Let's begin with a tyrosine on a helix of uS9, a protein of the eukaryotic small ribosomal subunit. Tyrosine offers a partner several things: a broad ring to lean against, a hydroxyl, and backbone groups that can form hydrogen bonds.

Our target is uS9: MQQKRREPVQAVQVFGRKKTATAVAYCKRGNGLLKVNGRPLEQIEPKVLQYKLQEPLLLLGKEKFAGVDIRVRVSGGGHVAQIYAIRQAISKALVAFYQKYVDEASKKEIKDILVQYDRTLLVGDPRRCEPKKFGGPGARARYQKSYR

And here is the starting nanobody: QVQLVESGGGLVQAGGSLRLACIASGRTSGILIMAWFRQAPGKEREFVAAIFSSSGATYYGESVKGRFTISRDNAKNTVYLQMNRLKPEDTAVYFCAAIRRPERPIIYADAYDFWGQGTQVTVSS

Predicted structure:
């Protein structure tokens, strides 16, 4: 006798964090859906950081995500911090799902690619606070100097 | 060190096509991203397209999306930029760039460690 469509949903929940931003990712067996606060990933602002947000997809390829649905809720922090929190949450969710429901070899492959590229996709930035030790009138003045 | 050599630039009429090539040589192992940038006279370098060696995935600047295609021939260590439906606004020097580990946003030129000398593309009306 085969049991159909009655098995528990294969799912994991993880979080990503940057400064005060927190992103909670719920990843379940699915068909490649990826949403943040109910919106497609591509609608998240600012647009100049869209590639940063898409890094897990660009690094791993869409095929690694084709069997899961990932829904992210993000709150706190500013726009930049939220993007980093979201990308971490997505990365951790995929690794956790593969470890729990696929196999260790596939999980290791994914983890190694992500860590080689940017370790903060999976682990927290050891700096919890913004640096305040720049000369001059602070971070805004520094941004103006590096505009050119 | 890594050496990047572009080719395939030239003069073309509006609506036409060109295919640029970038051959990478030297210590090319570990390059994760290869990209094309362009620079029109008096302007800063503009991101055009990137390809990720880990997945083959591509990413495009908004001004060229749908018209340009970046691709890679792993056997030849060569990256291509197919440019279709060219406009006079596409006139620029096109640069190939590469990086092993980006520490800055990849759409900005200062993220890239290795650069070619560029190839001129001129689109006449």
């Amino acid at each position: 006798m085969q049991q159909k469509r009655r098995e528990p949903v294969q799912a994991v929940q993880v979080f990503g964090r940057k400064k005060t931003a927190t992103a909670v990712a719920y990843c379940k067996r699915g068909n490649g859906l990826l949403k943040v606060n109910g919106r497609p990933l591509e609608q998240i602002e600012p647009k100049v950081l869209q590639y940063k947000l898409q890094e897990p997809l660009l690094l791993l390829g869409k095929e690694k995500f084709a069997g899961v649905d990932i829904r992210v809720r993000v709150s706190g922090g500013g726009h930049v911090a939220q993007i980093y929190a979201i990308r971490q949450a997505i990365s951790k969710a995929l690794v956790a799902f593969y470890q729990k429901y696929v196999d260790e070899a596939s999980k290791k492959e994914i983890k190694d690619i992500l860590v080689q590229y940017d370790r903060t996709l999976l682990v927290g930035d050891p700096r919890r606070c913004e640096p305040k030790k720049f000369g001059g009138p602070g971070a805004r003045a520094r941004y103006q100097k590096s505009y050119r | 060190q890594v050496q990047l050599v572009e080719s395939g630039g030239g003069l073309v009429q509006a609506g036409g096509s060109l295919r640029l090539a970038c051959i990478a040589s030297g210590r090319t192992s570990g390059i994760l991203i290869m990209a094309w940038f362009r620079q029109a006279p008096g302007k800063e370098r503009e991101f055009v397209a990137a390809i990720f060696s880990s997945s083959g995935a591509t990413y495009y600047g908004e001004s060229v999306k749908g018209r340009f295609t970046i691709s890679r021939d792993n056997a030849k260590n060569t990256v291509y930029l197919q440019m279709n439906r060219l406009k006079p606004e596409d006139t620029a020097v096109y640069f190939c760039a590469a990086i092993r580990r980006p520490e800055r946003p990849i759409i900005y030129a200062d993220a890239y460690d290795f650069w070619g000398q560029g190839t001129q593309v001129t689109v006449s009306s």

That tyrosine is the target's Y117, and its helices also carry Y51, L58, L59 and I113. Numbering runs sequentially along each chain, with no antibody scheme. Every structure and every change in binding here is computed, not measured. Each candidate is built on the best design so far, which I'll call the parent sequence.

## Candidate 1

With E103G, R104Y and I106M, all in CDR3, binding is predicted to be tighter than at the start. The starting nanobody has no reliable placement, but now its M106 rests against target Y51, a flexible, nonpolar side chain on an aromatic ring. G103 and Y104 make no lasting contact, though we can't divide the credit. All three substitutions go forward.

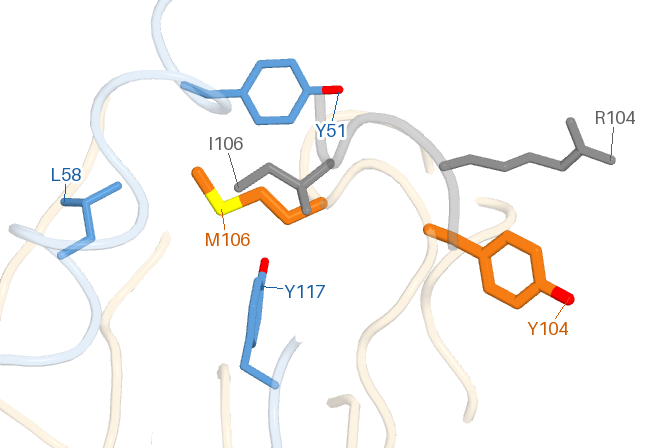
I106M and R104Y near target Y51, L58 and Y117, with old side chains gray, new ones orange and target residues blue. Dashes in these pictures mark polar contacts in a single prediction; the discussion ignores those that don't recur across predictions.

## Candidate 2

I33P in CDR1, together with the reversion Y104R, seems to help predicted binding greatly. P33 only grazes target Y117, as isoleucine does, and R104 now brushes it too. Binder G103 gains a backbone-to-backbone hydrogen bond with Y117, which may anchor the loop. This becomes the parent sequence.

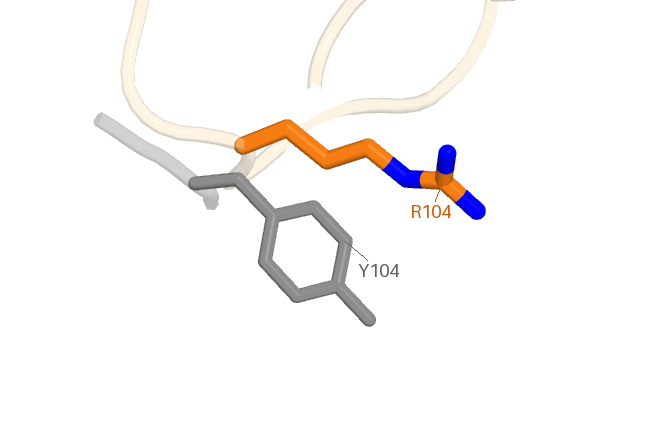
Y104R, with the old binder laid onto the new pose and no target residue near enough to draw.

## Candidate 3

Given S54D in CDR2 and G103S, we would expect much diminished binding. In the parent, S54 hydrogen-bonds to the backbone of target L59, and G103 to that of Y117. This candidate can't be placed with confidence, and disturbing either bond could be the reason.

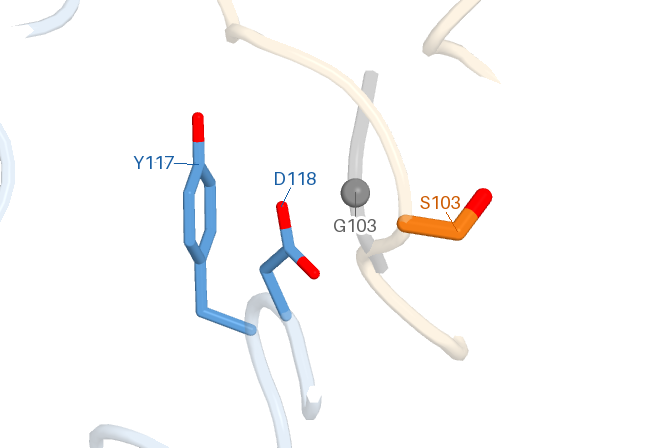
G103S beside target Y117 and D118.

## Candidate 4

Versus the parent sequence, S55E with D110Y is predicted to be by far the weaker binder. No dependable pose remains. The parent's S55 bonds to the backbone of target L58 and touches L60, while D110 only skims target Y147. Glutamate lacks serine's hydroxyl donor, which may matter here.

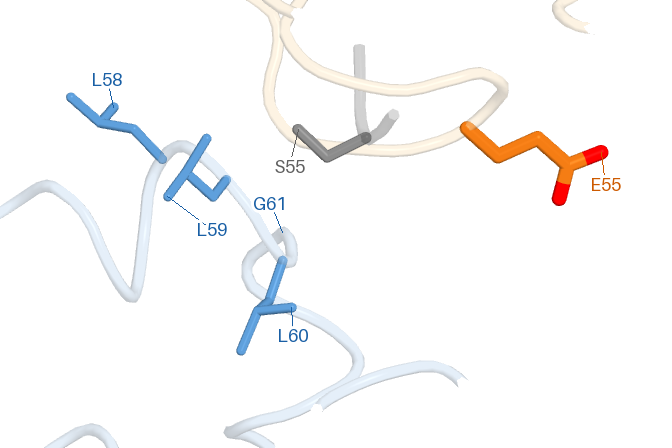
S55E alongside target L58, L59, L60 and G61.

## Candidate 5

F52V, Y59N and I107F severely compromise modelled affinity. In the parent's CDR2, F52 lies against target L58, L59 and Y117, and Y59 against Y51 and L58. Its I107, in CDR3, also meets Y51. The placement becomes uncertain, plausibly because two rings no longer cover that nonpolar surface.

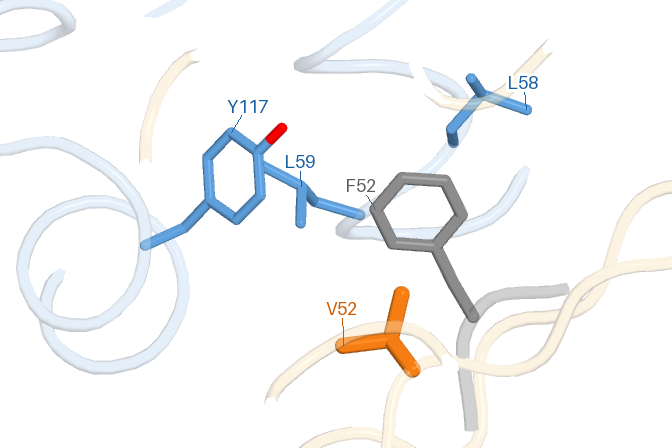
F52V facing target L58, L59 and Y117.

## Candidate 6

In terms of predicted binding, F52R, S54G and Y59L are a big step backward, leaving no convincing pose. Arginine brings charge to a position facing the target's leucines, glycine removes a hydroxyl beside its backbone, and leucine replaces a ring next to its Y51. Any of these could be costly.

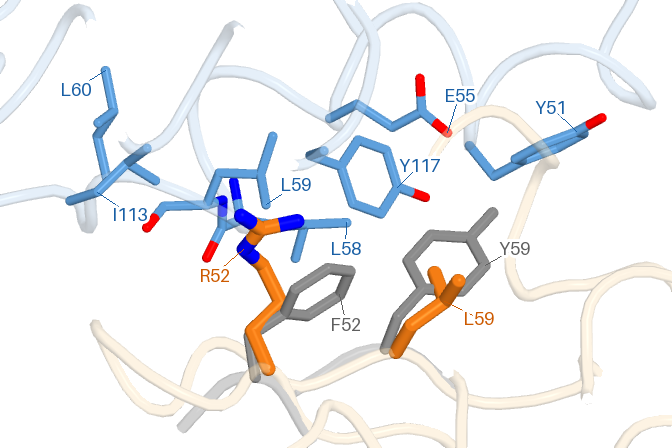
F52R and Y59L laid onto the earlier pose, near target Y51, L58, L59 and Y117.

## Candidate 7

With I31A, A57V and I107V, the computed result is a much looser binder. In the parent, these positions touch target I113, L58 and Y51 respectively, and now no clear arrangement emerges. Two side chains shrink and one grows, all staying nonpolar, so fit seems to matter as well as greasiness.

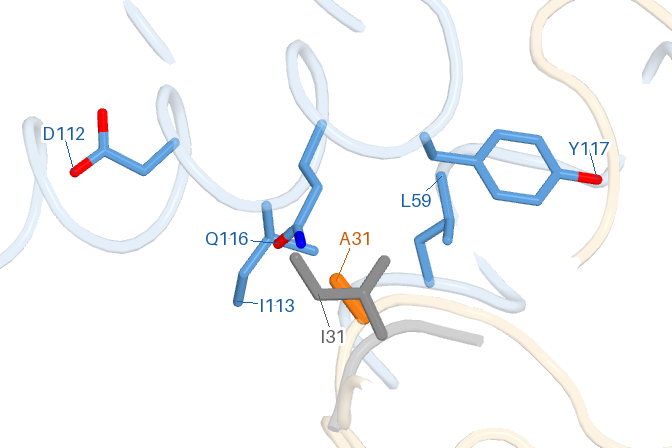
I31A near target I113, Q116 and Y117.

## Candidate 8

F52W, Y59F and Y108L seem to hurt predicted binding badly. Positions 52 and 59 stay aromatic, and the parent's Y108 has only a glancing contact with target Y51, yet the pose is no longer trustworthy. Perhaps tryptophan is too bulky beside the target's leucines, or the binder misses Y59's hydroxyl.

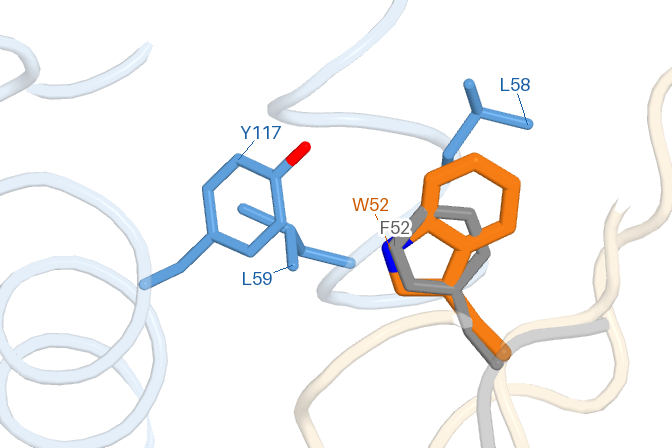
F52W with target L58, L59 and Y117.

## Candidate 9

Given F52I and Y59L, expected binding is sharply diminished, with no settled placement. Only the two rings that flank target L58 change here. Branched aliphatic side chains apparently can't replace this flat pair, though we can't say which loss matters more.

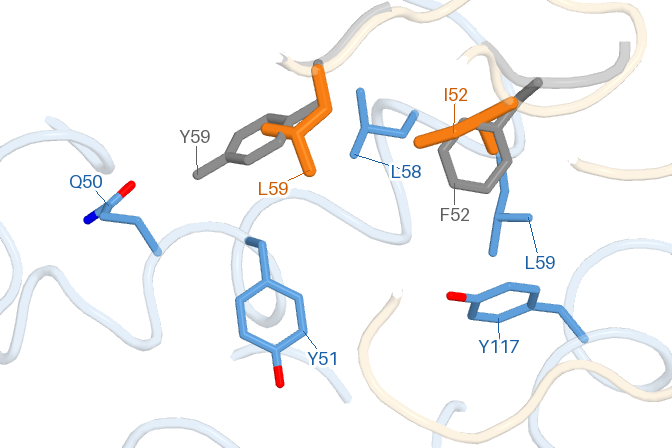
F52I and Y59L laid onto the earlier pose, near target Y51, L58, L59 and Y117.

## Candidate 10

Against the parent sequence, P33T, P105L and I107T make a much weaker predicted binder. The pose shifts. T33 still grazes target Y117, L105 and T107 still meet Y51, and L105 also reaches target K52. Binder L32 gains contact with Y117, while S55 loses target L60. These contacts don't readily explain so large a drop.

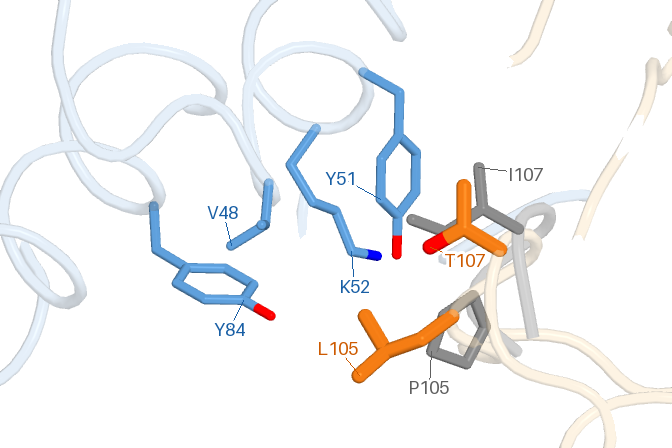
P105L and I107T around target V48, Y51 and K52.

## Candidate 11

T58E in CDR2 and G103T heavily compromise predicted affinity. Binder position 58 just brushes target L58 either way, but T103 loses glycine's backbone bond to target Y117 and finds no stable replacement. That bond may need a backbone shape that glycine adopts most easily.

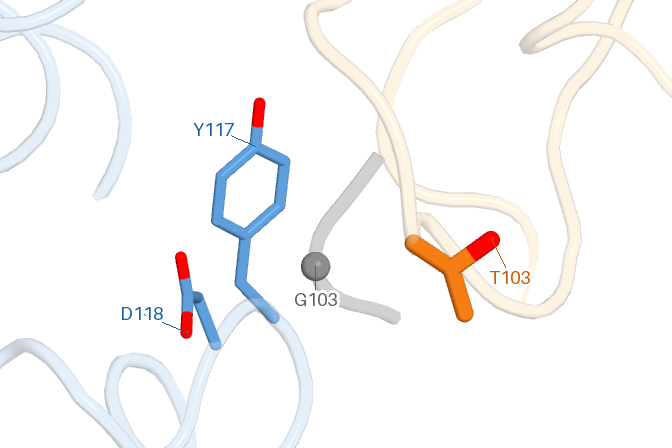
G103T near target Y117 and D118.

## Candidate 12

For modelled binding, G103I with Y108R is a step backward. The nanobody sits differently, with I103 against target G67 in place of the bond to Y117, and R108 giving up the faint touch on target Y51. Again, a side chain at 103 may be incompatible with the parent's arrangement.

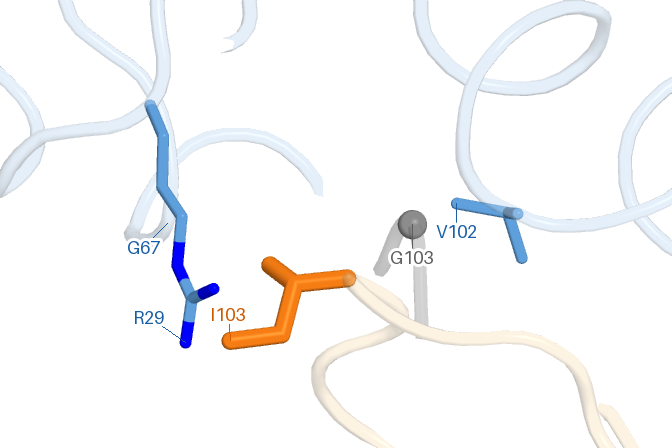
G103I, with the old binder laid onto the new pose, near target R29, G67 and V102.

## Candidate 13

With F52L and A57V, the prediction is a far looser binder whose position is unresolved. Both parent residues press against target L58. Removing the ring while enlarging the alanine may spoil their joint fit around that leucine.

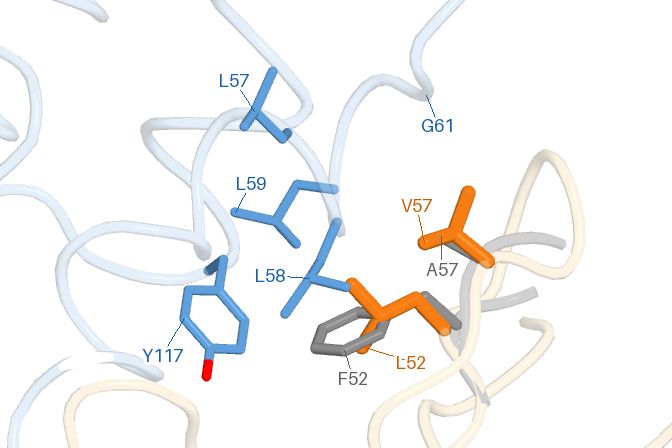
F52L and A57V laid onto the earlier pose, near target L58, L59 and Y117.

## Candidate 14

S54G with P102A appears to hurt computed binding a great deal, and no reliable pose survives. The parent's S54 bonds to the backbone of target L59, while P102, in CDR3, lightly touches target Q116 and Y117. Besides deleting a hydroxyl, these substitutions may make both loops floppier.

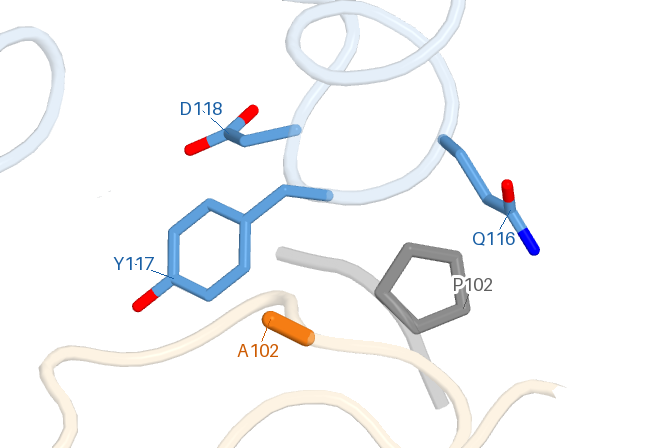
P102A laid onto the earlier pose, near target Q116, Y117 and D118.

## Candidate 15

Given I107L and Y108F, we would expect greatly reduced binding. The parent's I107 nestles against target Y51, which Y108 scarcely reaches. Even these conservative substitutions leave the placement in doubt, perhaps because isoleucine's particular branching suits that ring.

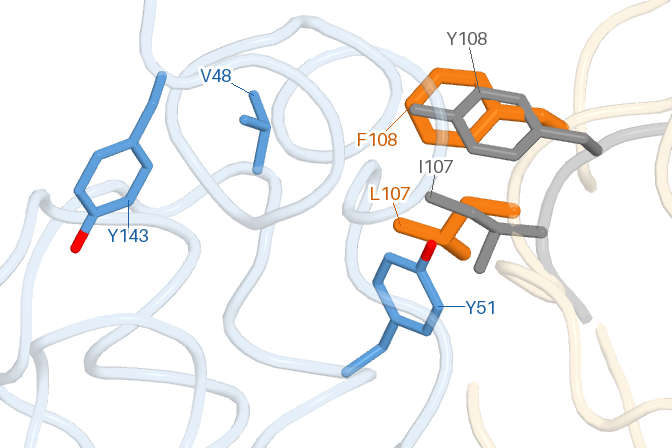
I107L and Y108F near target V48, Y51 and Y143.

## Candidate 16

Next to the parent sequence, F52T, G103W and Y108W give a far weaker binder in the prediction, without a credible pose. Threonine removes the ring that meets the target's leucines, and tryptophan adds bulk where glycine bonds to target Y117. Either could be enough.

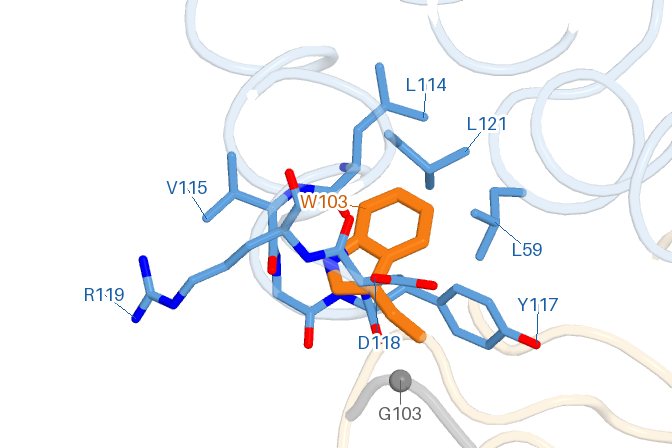
G103W laid onto the earlier pose, among target residues including Q116, Y117 and D118.

## Candidate 17

P33I and Y108N boost predicted affinity. The restored I33 sits snugly against target Y117, which proline only grazes, while N108 makes no persistent contact. Binder L32 now meets target Q116 and Y117, and binder Y59 gains a hydrogen bond to the backbone of target Y51. Fuller cover of Y117 is a plausible reason, though neither substitution is tested alone. Both are kept.

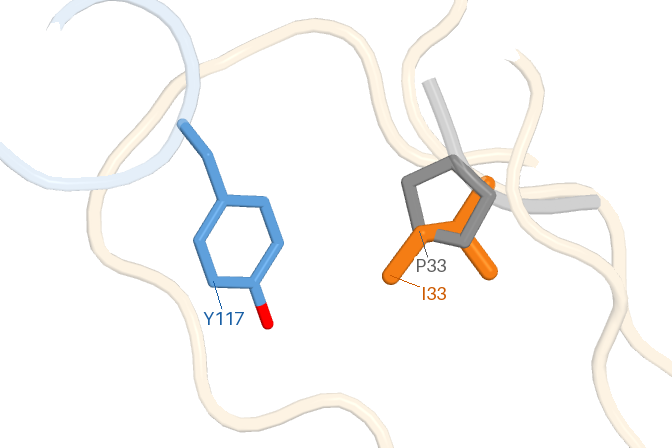
P33I beside target Y117.

## What this target asks for

Candidate 17 is the best design overall, predicted to bind far better than the start, with a confidently modelled interface. Positions 33 and 104 have reverted, so the net substitutions are E103G, I106M and Y108N.

Here is its sequence: QVQLVESGGGLVQAGGSLRLACIASGRTSGILIMAWFRQAPGKEREFVAAIFSSSGATYYGESVKGRFTISRDNAKNTVYLQMNRLKPEDTAVYFCAAIRRPGRPMINADAYDFWGQGTQVTVSS

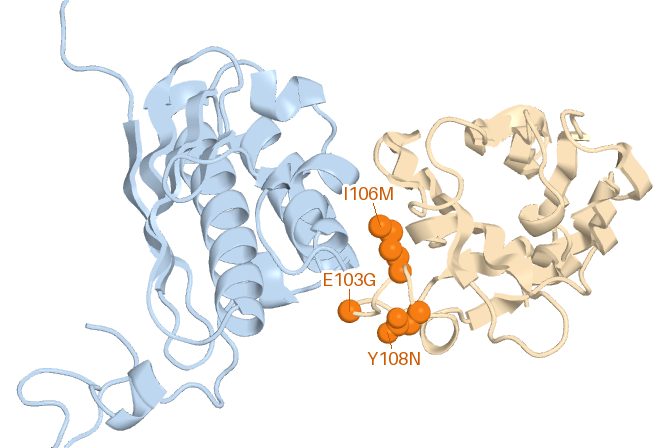
The final complex, with the target pale blue, the binder pale orange and side chains that differ from the start as orange spheres.

So what do the predictions favor? Around target Y117, they favor nonpolar cover from binder L32, I33 and P102, with glycine at 103 making the backbone bond. At target L58 and L59, they favor phenylalanine at binder position 52, a small alanine at 57, and serines at 54 and 55 to bond with the backbone. Around target Y51, they favor binder Y59, which supplies both a ring and a hydrogen bond, and the nonpolar run of P105, M106 and I107.

They disfavor designs that add a side chain at 103, replace the CDR2 rings, trade those serines for acids or glycine, or reshape I107. Because the substitutions always come in groups, each of those preferences is an inference. Together they point to closely fitted nonpolar side chains, held in register by hydrogen bonds to the target's backbone.